# Substitutions in a minibinder against Mobile mystery protein B

The starting design is a 94-residue minibinder that rests its first and third helices against a largely helical site on Mobile mystery protein B.

Target sequence, possibly a single domain: MSTHDDPPPRTFNLRTIGPDPDGATPLEEEDLVDLIPAFVATRGDLNIVEFDNITKAMPWALDQARRRGAALVLGYTFLFTLHRRMFEDVWKWAGTQRRRVTNIGVEPSQIKTQTMQTLDDALFWHENDVFDVDERAARIHRRLVAVHPFPNGNGRCTRLVADLYLTAIDQPIFTWGADGKLDEDGEARQRYIDALYAADGDDYAPLVAFARS

Starting design: SRSKSDDDDDDELLSLLESFIRAAGLFLSSSLNDDDEFKKRRKEYEEAKEKLLEKISSSAASGSVSPSEKSLILRVVERADELADEVIEKKAAS

Backbone model:
Amino acid sequence: MSTHDDPPPRTFNLRTIGPDPDGATPLEEEDLVDLIPAFVATRGDLNIVEFDNITKAMPWALDQARRRGAALVLGYTFLFTLHRRMFEDVWKWAGTQRRRVTNIGVEPSQIKTQTMQTLDDALFWHENDVFDVDERAARIHRRLVAVHPFPNGNGRCTRLVADLYLTAIDQPIFTWGADGKLDEDGEARQRYIDALYAADGDDYAPLVAFARS
Amino acid sequence: SRSKSDDDDDDELLSLLESFIRAAGLFLSSSLNDDDEFKKRRKEYEEAKEKLLEKISSSAASGSVSPSEKSLILRVVERADELADEVIEKKAAS
């Protein structure tokens, strides 16, 4: 078996904030064995099955944001249900909390508490108009991805939470670097990573600029 | 009333989105070795996309879908088209 013509079919986290040479969270070998569909042979196959699964979550997510609003979207149960719906056909760990210490994220024992604290803070910002809307949505994404609640898919899931929040409050969604691919090495991915580092220093202007680009 | 009409438009839009996603999944996973199946699934994908885009246009014109919701749905369509183009290119090369 050879996947050398394509990237390894289970290097999925190399395309997000997962393992790559510039410090993204590495995919442990045990995570590679959690792939559900046996027919996936290439990176292209994986892209297709992930697209299918992630997009099947969208009708449900849009319905929830519209009917239940920001308070639901900024909920712990919603976050974990969203992640499950995005990944449950592809990955055995979909919708489950990360159990391993990783390069990014809080200790596993703190994930529930820090996720709930982050979402409570976000709801407070929303209810009290703290930060302008773009910075608030960017902060939601950055804070959640910094907790790193899931074994993988944190970037995509938490970017979608930010966009669903914007949708729930009838504001334009982000474009996240529009023409760039965040799951591959390149200028868009590097700008995004740099913006996340700036946000660690409480400078969200780069992340907002990137999200609107 | 207008509220009932808006609810019917929402149900129909989400139903068309679900249909498009299903058609896209079937097309994107098509065997490249079965020309008839590939052509059938491609046609069904294009038909589902056309219906969805027509509904988005009318829903946006009537105000029954928000600009944000429209943008999220269009992101799904754009990504599907990117993958579809790759599959079509693979088929042409086979």

On binder helix 1, Leu14, Leu17, Ile21 and Leu28 line a stretch of the target from Ile48 to Asp63. On helix 3, Leu72 sits among target Met58, Leu62, Thr167 and Ile173, while Val76, Arg79, Ala80 and Leu83 gather around target Phe51. Salt bridges link binder Asp10 and Glu69 to target Arg66, and binder Arg75 to target Asp163.

All structures, and all gains, losses and neutral effects, are computed rather than measured. Substitutions always refer to the binder.

## Leu83→Phe

Leu83→Phe is predicted to impair binding severely. The leucine lies against target Phe51, and the variant has no reliable placement on the target. Aromatic rings often pair well, so the starting contacts do not explain the loss.

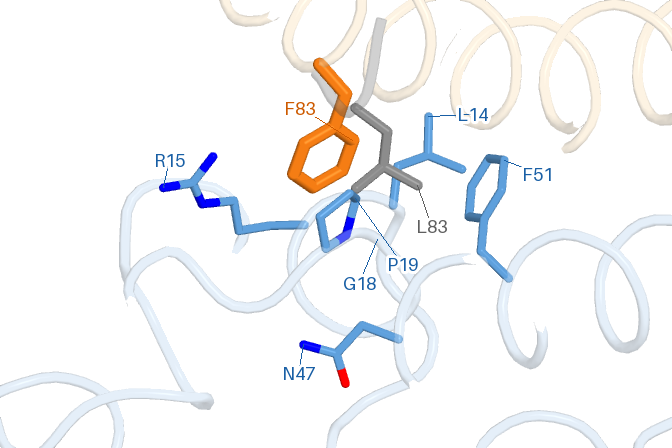
Leu83→Phe near target Asn47 and Phe51, with the old side chain gray, the new one orange and target residues blue. These views use one predicted model apiece and draw its polar contacts as dashes; the description keeps to bonds found in a majority of the models.

## Leu72→Glu and Leu83→His

Together, Leu72→Glu and Leu83→His greatly weaken predicted binding, leaving the binder's position uncertain. Both leucines cover nonpolar surface. Burying a carboxylate beside target Met58 and Leu62 is probably costly, though the histidine may contribute too.

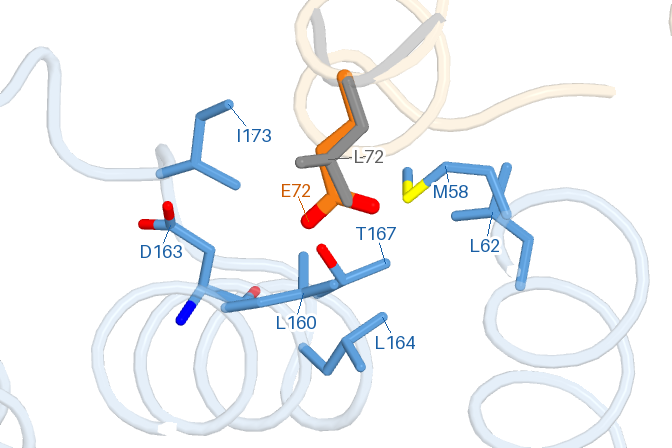
Leu72→Glu, overlaid on the earlier pose, with target Met58, Leu62, Thr167 and Ile173.

## Ser64→Phe and Ala80→Leu

A large drop in binding is predicted for Ser64→Phe with Ala80→Leu. Ser64, in a loop, has no lasting target contact, whereas Ala80 meets target Phe51. Leucine might crowd that ring, but no dependable complex emerges to show it.

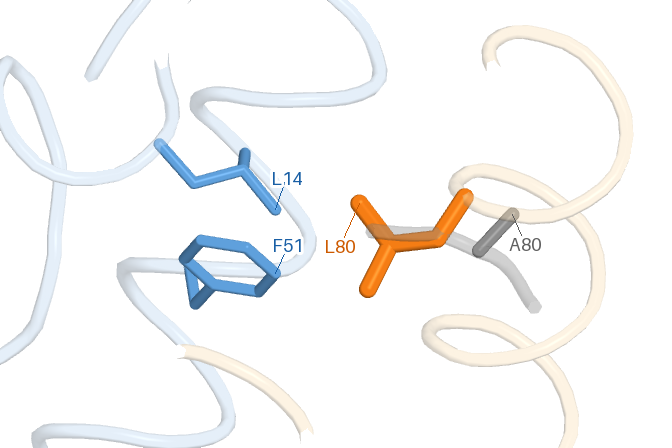
Ala80→Leu with target Leu14 and Phe51.

## Leu14→Met, Ile21→Val and Ser66→Asp

Combining Leu14→Met, Ile21→Val and Ser66→Asp is predicted to impair binding sharply, and the binding mode becomes unclear. The first two alter helix 1 packing, against target Leu62 and Asp63 and against Thr55 and Pro59, respectively. The third puts a negative charge on a loop that grazes target Asp170. Looser packing or repulsion could be responsible.

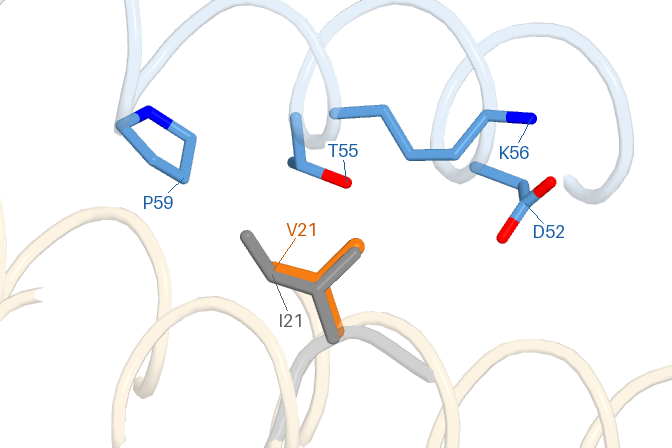
Ile21→Val, overlaid on the earlier pose, with target Thr55 and Pro59.

## Val87→Tyr

Val87→Tyr alone causes a steep fall in predicted binding. Valine only brushes target Ile48, so little contact is there to lose. The bulky tyrosine may fit this edge poorly, although its placement is too uncertain to tell.

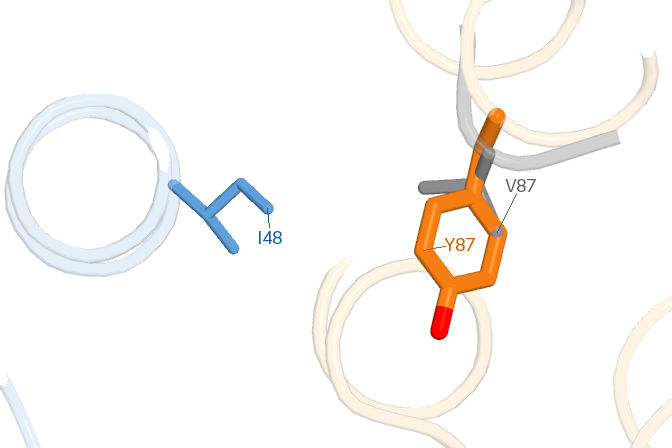
Val87→Tyr beside target Ile48.

## Leu83→Gln

With Leu83→Gln, binding is predicted to be much weaker, and no trustworthy pose remains. A polar amide is plausibly a poorer cover for target Phe51 than leucine, but polarity cannot explain the earlier phenylalanine result.

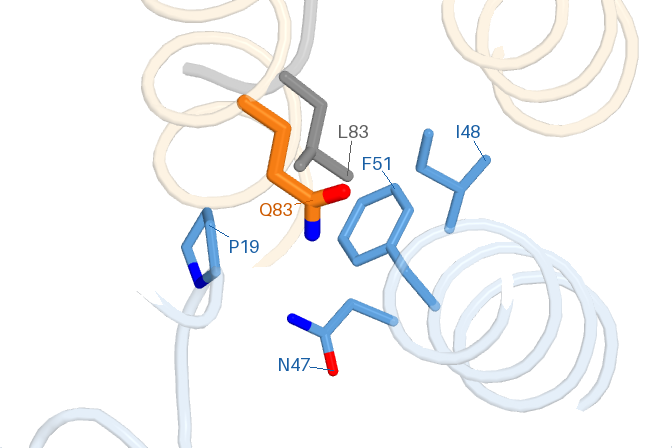
Leu83→Gln with target Asn47, Ile48 and Phe51.

## Leu72→Trp and Arg75→Asn

The pair Leu72→Trp and Arg75→Asn is predicted to impair binding heavily, with no convincing docked arrangement. Tryptophan may overfill the leucine's pocket. Asparagine, short and neutral, cannot reproduce the arginine's salt bridge to target Asp163 and may not reach its hydrogen-bond partner, the Phe174 backbone.

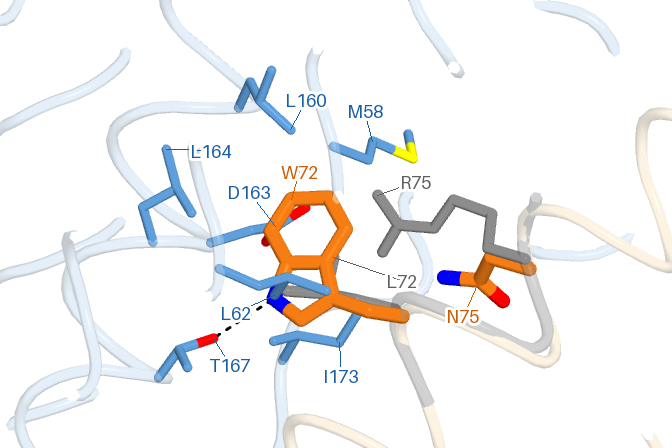
Leu72→Trp and Arg75→Asn with target Met58, Leu62, Asp163 and Ile173.

## Arg75→Gln and Leu83→Gln

Predicted binding falls far when Arg75→Gln accompanies Leu83→Gln, and the pose is again unresolved. Glutamine removes the charge facing target Asp163. Since Leu83→Gln is already damaging alone, this variant says little about Arg75 itself.

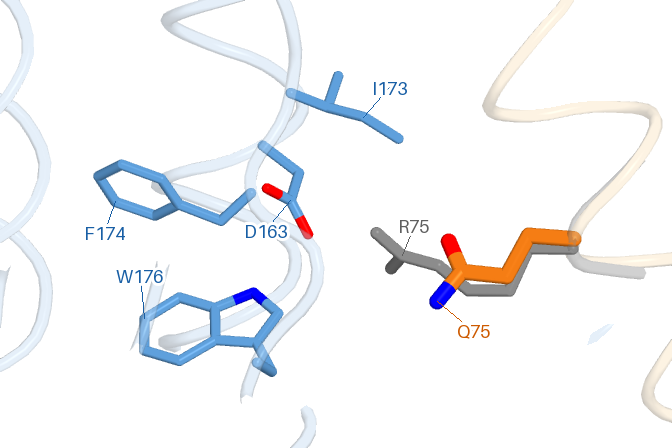
Arg75→Gln, overlaid on the earlier pose, with target Asp163 and Phe174.

## Ser5→Ala and Ser29→Thr

Ser5→Ala with Ser29→Thr is predicted to improve binding, and both are carried forward in the best design so far. Neither serine holds a steady target contact. Ala5 also makes none, and Thr29 just reaches target Ile48. Meanwhile, binder Asp11 gains a salt bridge to target Arg66 as Glu69 loses its own. Alanine's preference for helices may help, but the contacts offer no clear explanation.

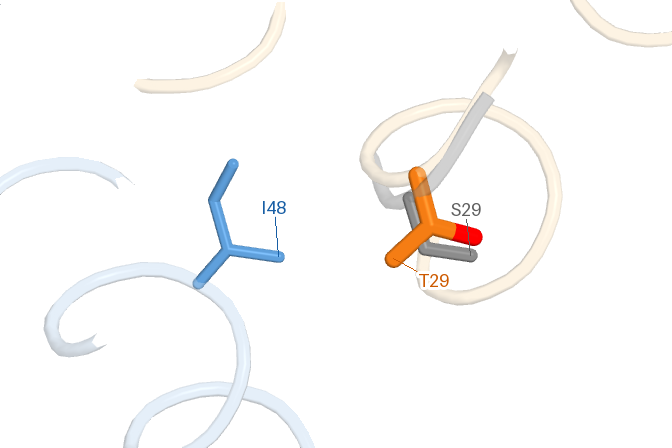
Ser29→Thr beside target Ile48.

## Leu14→Phe, Glu18→Asp and Glu69→Thr

Relative to the new best design, Leu14→Phe, Glu18→Asp and Glu69→Thr are predicted to impair binding greatly. No credible pose is found. Phenylalanine adds bulk against target Leu62 and Asp63, and aspartate shortens a side chain resting on target Pro59. Either could disturb how helix 1 sits, while Glu69 has only glancing contacts to lose.

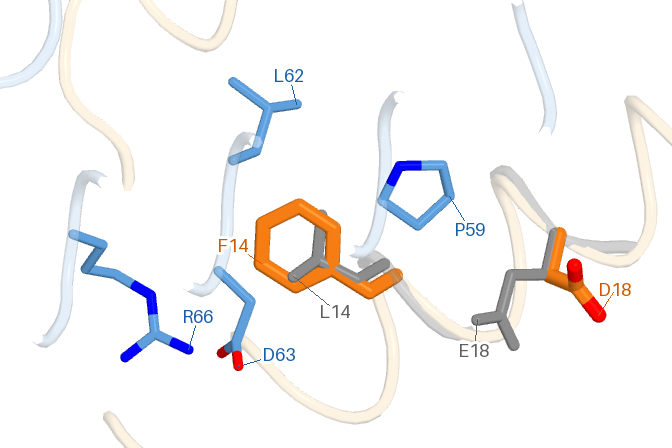
Leu14→Phe and Glu18→Asp, overlaid on the earlier pose, with target Pro59, Leu62 and Asp63.

## Leu72→Arg

On its own, Leu72→Arg brings a large predicted loss of binding. The leucine's packing gives way to an ill-defined complex. Alongside the glutamate and tryptophan variants, this suggests that the pocket by target Met58, Leu62 and Ile173 suits a medium-sized, uncharged side chain.

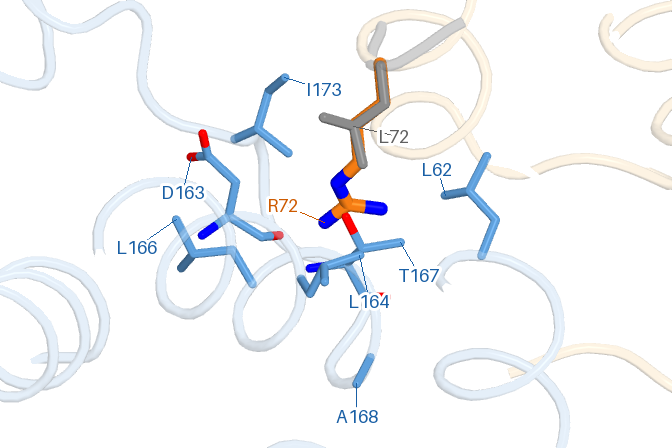
Leu72→Arg, overlaid on the earlier pose, with target Leu62, Thr167 and Ile173.

## Ser71→Ala, Leu83→Phe and Val87→Leu

Binding is predicted to improve with Ser71→Ala, Leu83→Phe and Val87→Leu, and all three are kept. Ala71 retains the serine's contact with target Ile173. Phe83 extends the leucine's packing from target Phe51 to Asn47 and Ile48, while Leu87 gives up the valine's faint touch on Ile48.

The ring's wider coverage may help, but no substitution can take sole credit. Leu83→Phe alone greatly lowers predicted binding in the starting design, so its effect appears to depend on the surrounding sequence.

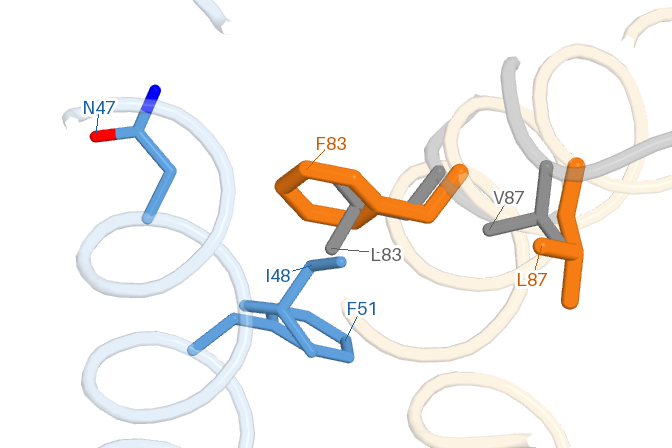
Leu83→Phe and Val87→Leu with target Asn47, Ile48 and Phe51.

## Asp10→Met

Asp10→Met is predicted to improve binding greatly and joins the best design so far. Methionine still packs against target Arg66, although the aspartate's salt bridge disappears, as does the one from binder Asp11. Binder Asp6 and Ser64 gain backbone hydrogen bonds with Arg66, and binder Arg2 pairs with target Asp170. A flexible nonpolar side chain may cover the arginine's aliphatic stem while leaving its polar groups to other partners.

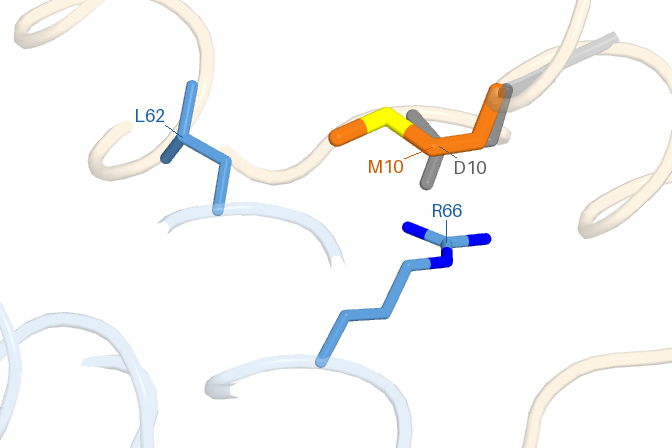
Asp10→Met with target Leu62 and Arg66.

## Asp11→Ala

Asp11→Ala leaves predicted binding essentially unchanged and is not adopted. The aspartate now forms a salt bridge with target Arg67 but also lies near the like-charged Asp63. Alanine engages neither, so the lost attraction and relieved repulsion may cancel.

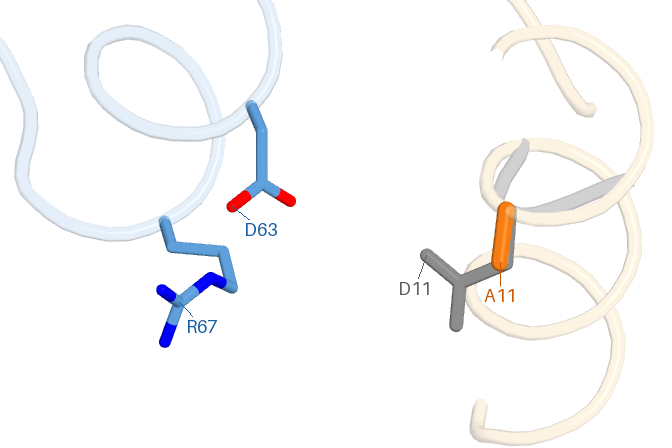
Asp11→Ala with target Asp63 and Arg67.

## Asp11→Glu, Glu18→Val and Phe83→Thr

Asp11→Glu, Glu18→Val and Phe83→Thr together are predicted to impair binding and are set aside. Glu11 makes no steady contact, and Val18 preserves the packing on target Pro59. Thr83 loses the ring's contacts with target Asn47, Ile48 and Phe51. That is the likeliest cause, given that position 11 tolerates alanine, though it is not tested separately.

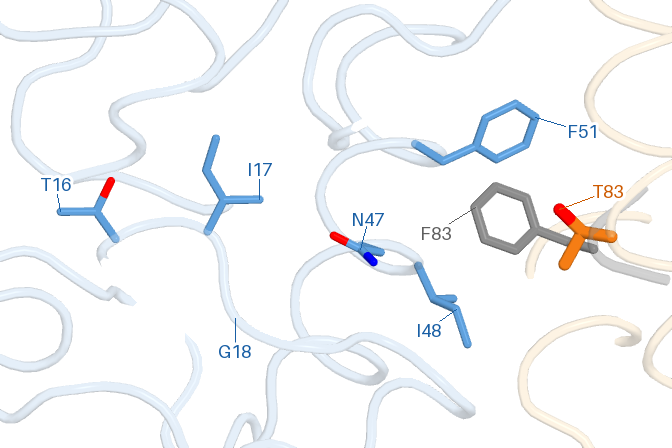
Phe83→Thr with target Asn47, Ile48 and Phe51.

## Final design

The best design overall carries Ser5→Ala, Asp10→Met, Ser29→Thr, Ser71→Ala, Leu83→Phe and Val87→Leu. Its interface is modelled with confidence, and its predicted binding far exceeds that of the starting design.

Final sequence: SRSKADDDDMDELLSLLESFIRAAGLFLTSSLNDDDEFKKRRKEYEEAKEKLLEKISSSAASGSVSPSEKALILRVVERADEFADELIEKKAAS

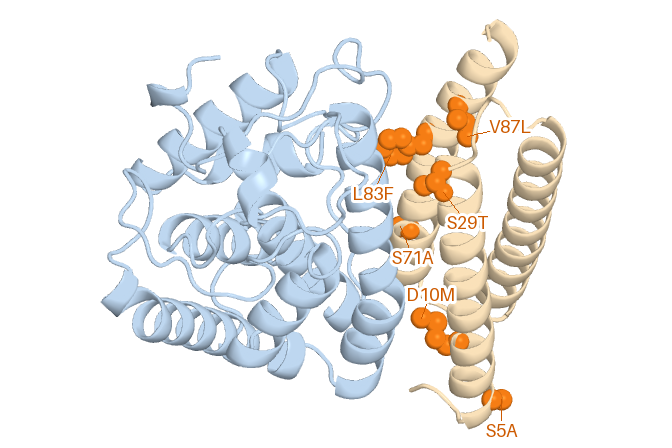
The final complex, with the target pale blue, the binder pale orange and side chains that differ from the start as orange spheres.

## What the target wants from a binder

The predictions favor nonpolar packing along both binder helices. Leucine at 72 fills the pocket by target Met58, Leu62, Thr167 and Ile173. Target Phe51 is covered by Leu28, Arg79, a small Ala80 and a hydrophobic residue at 83, where phenylalanine is favored only alongside other substitutions. Leu14, Leu17 and Ile21 follow the target helix around Pro59 and Leu62.

Beside target Arg66, methionine is preferred to aspartate at position 10, with binder Asp7 and Glu69 supplying the salt bridges in the final model. Arg75 provides a positive charge for target Asp163, although its contribution is never isolated. The charge at position 11 appears dispensable.

The predictions argue against charge at 72, polar side chains at 83 and tyrosine at 87. Added bulk at 14, 72 or 80 is also suspect, though that evidence comes only from combined substitutions.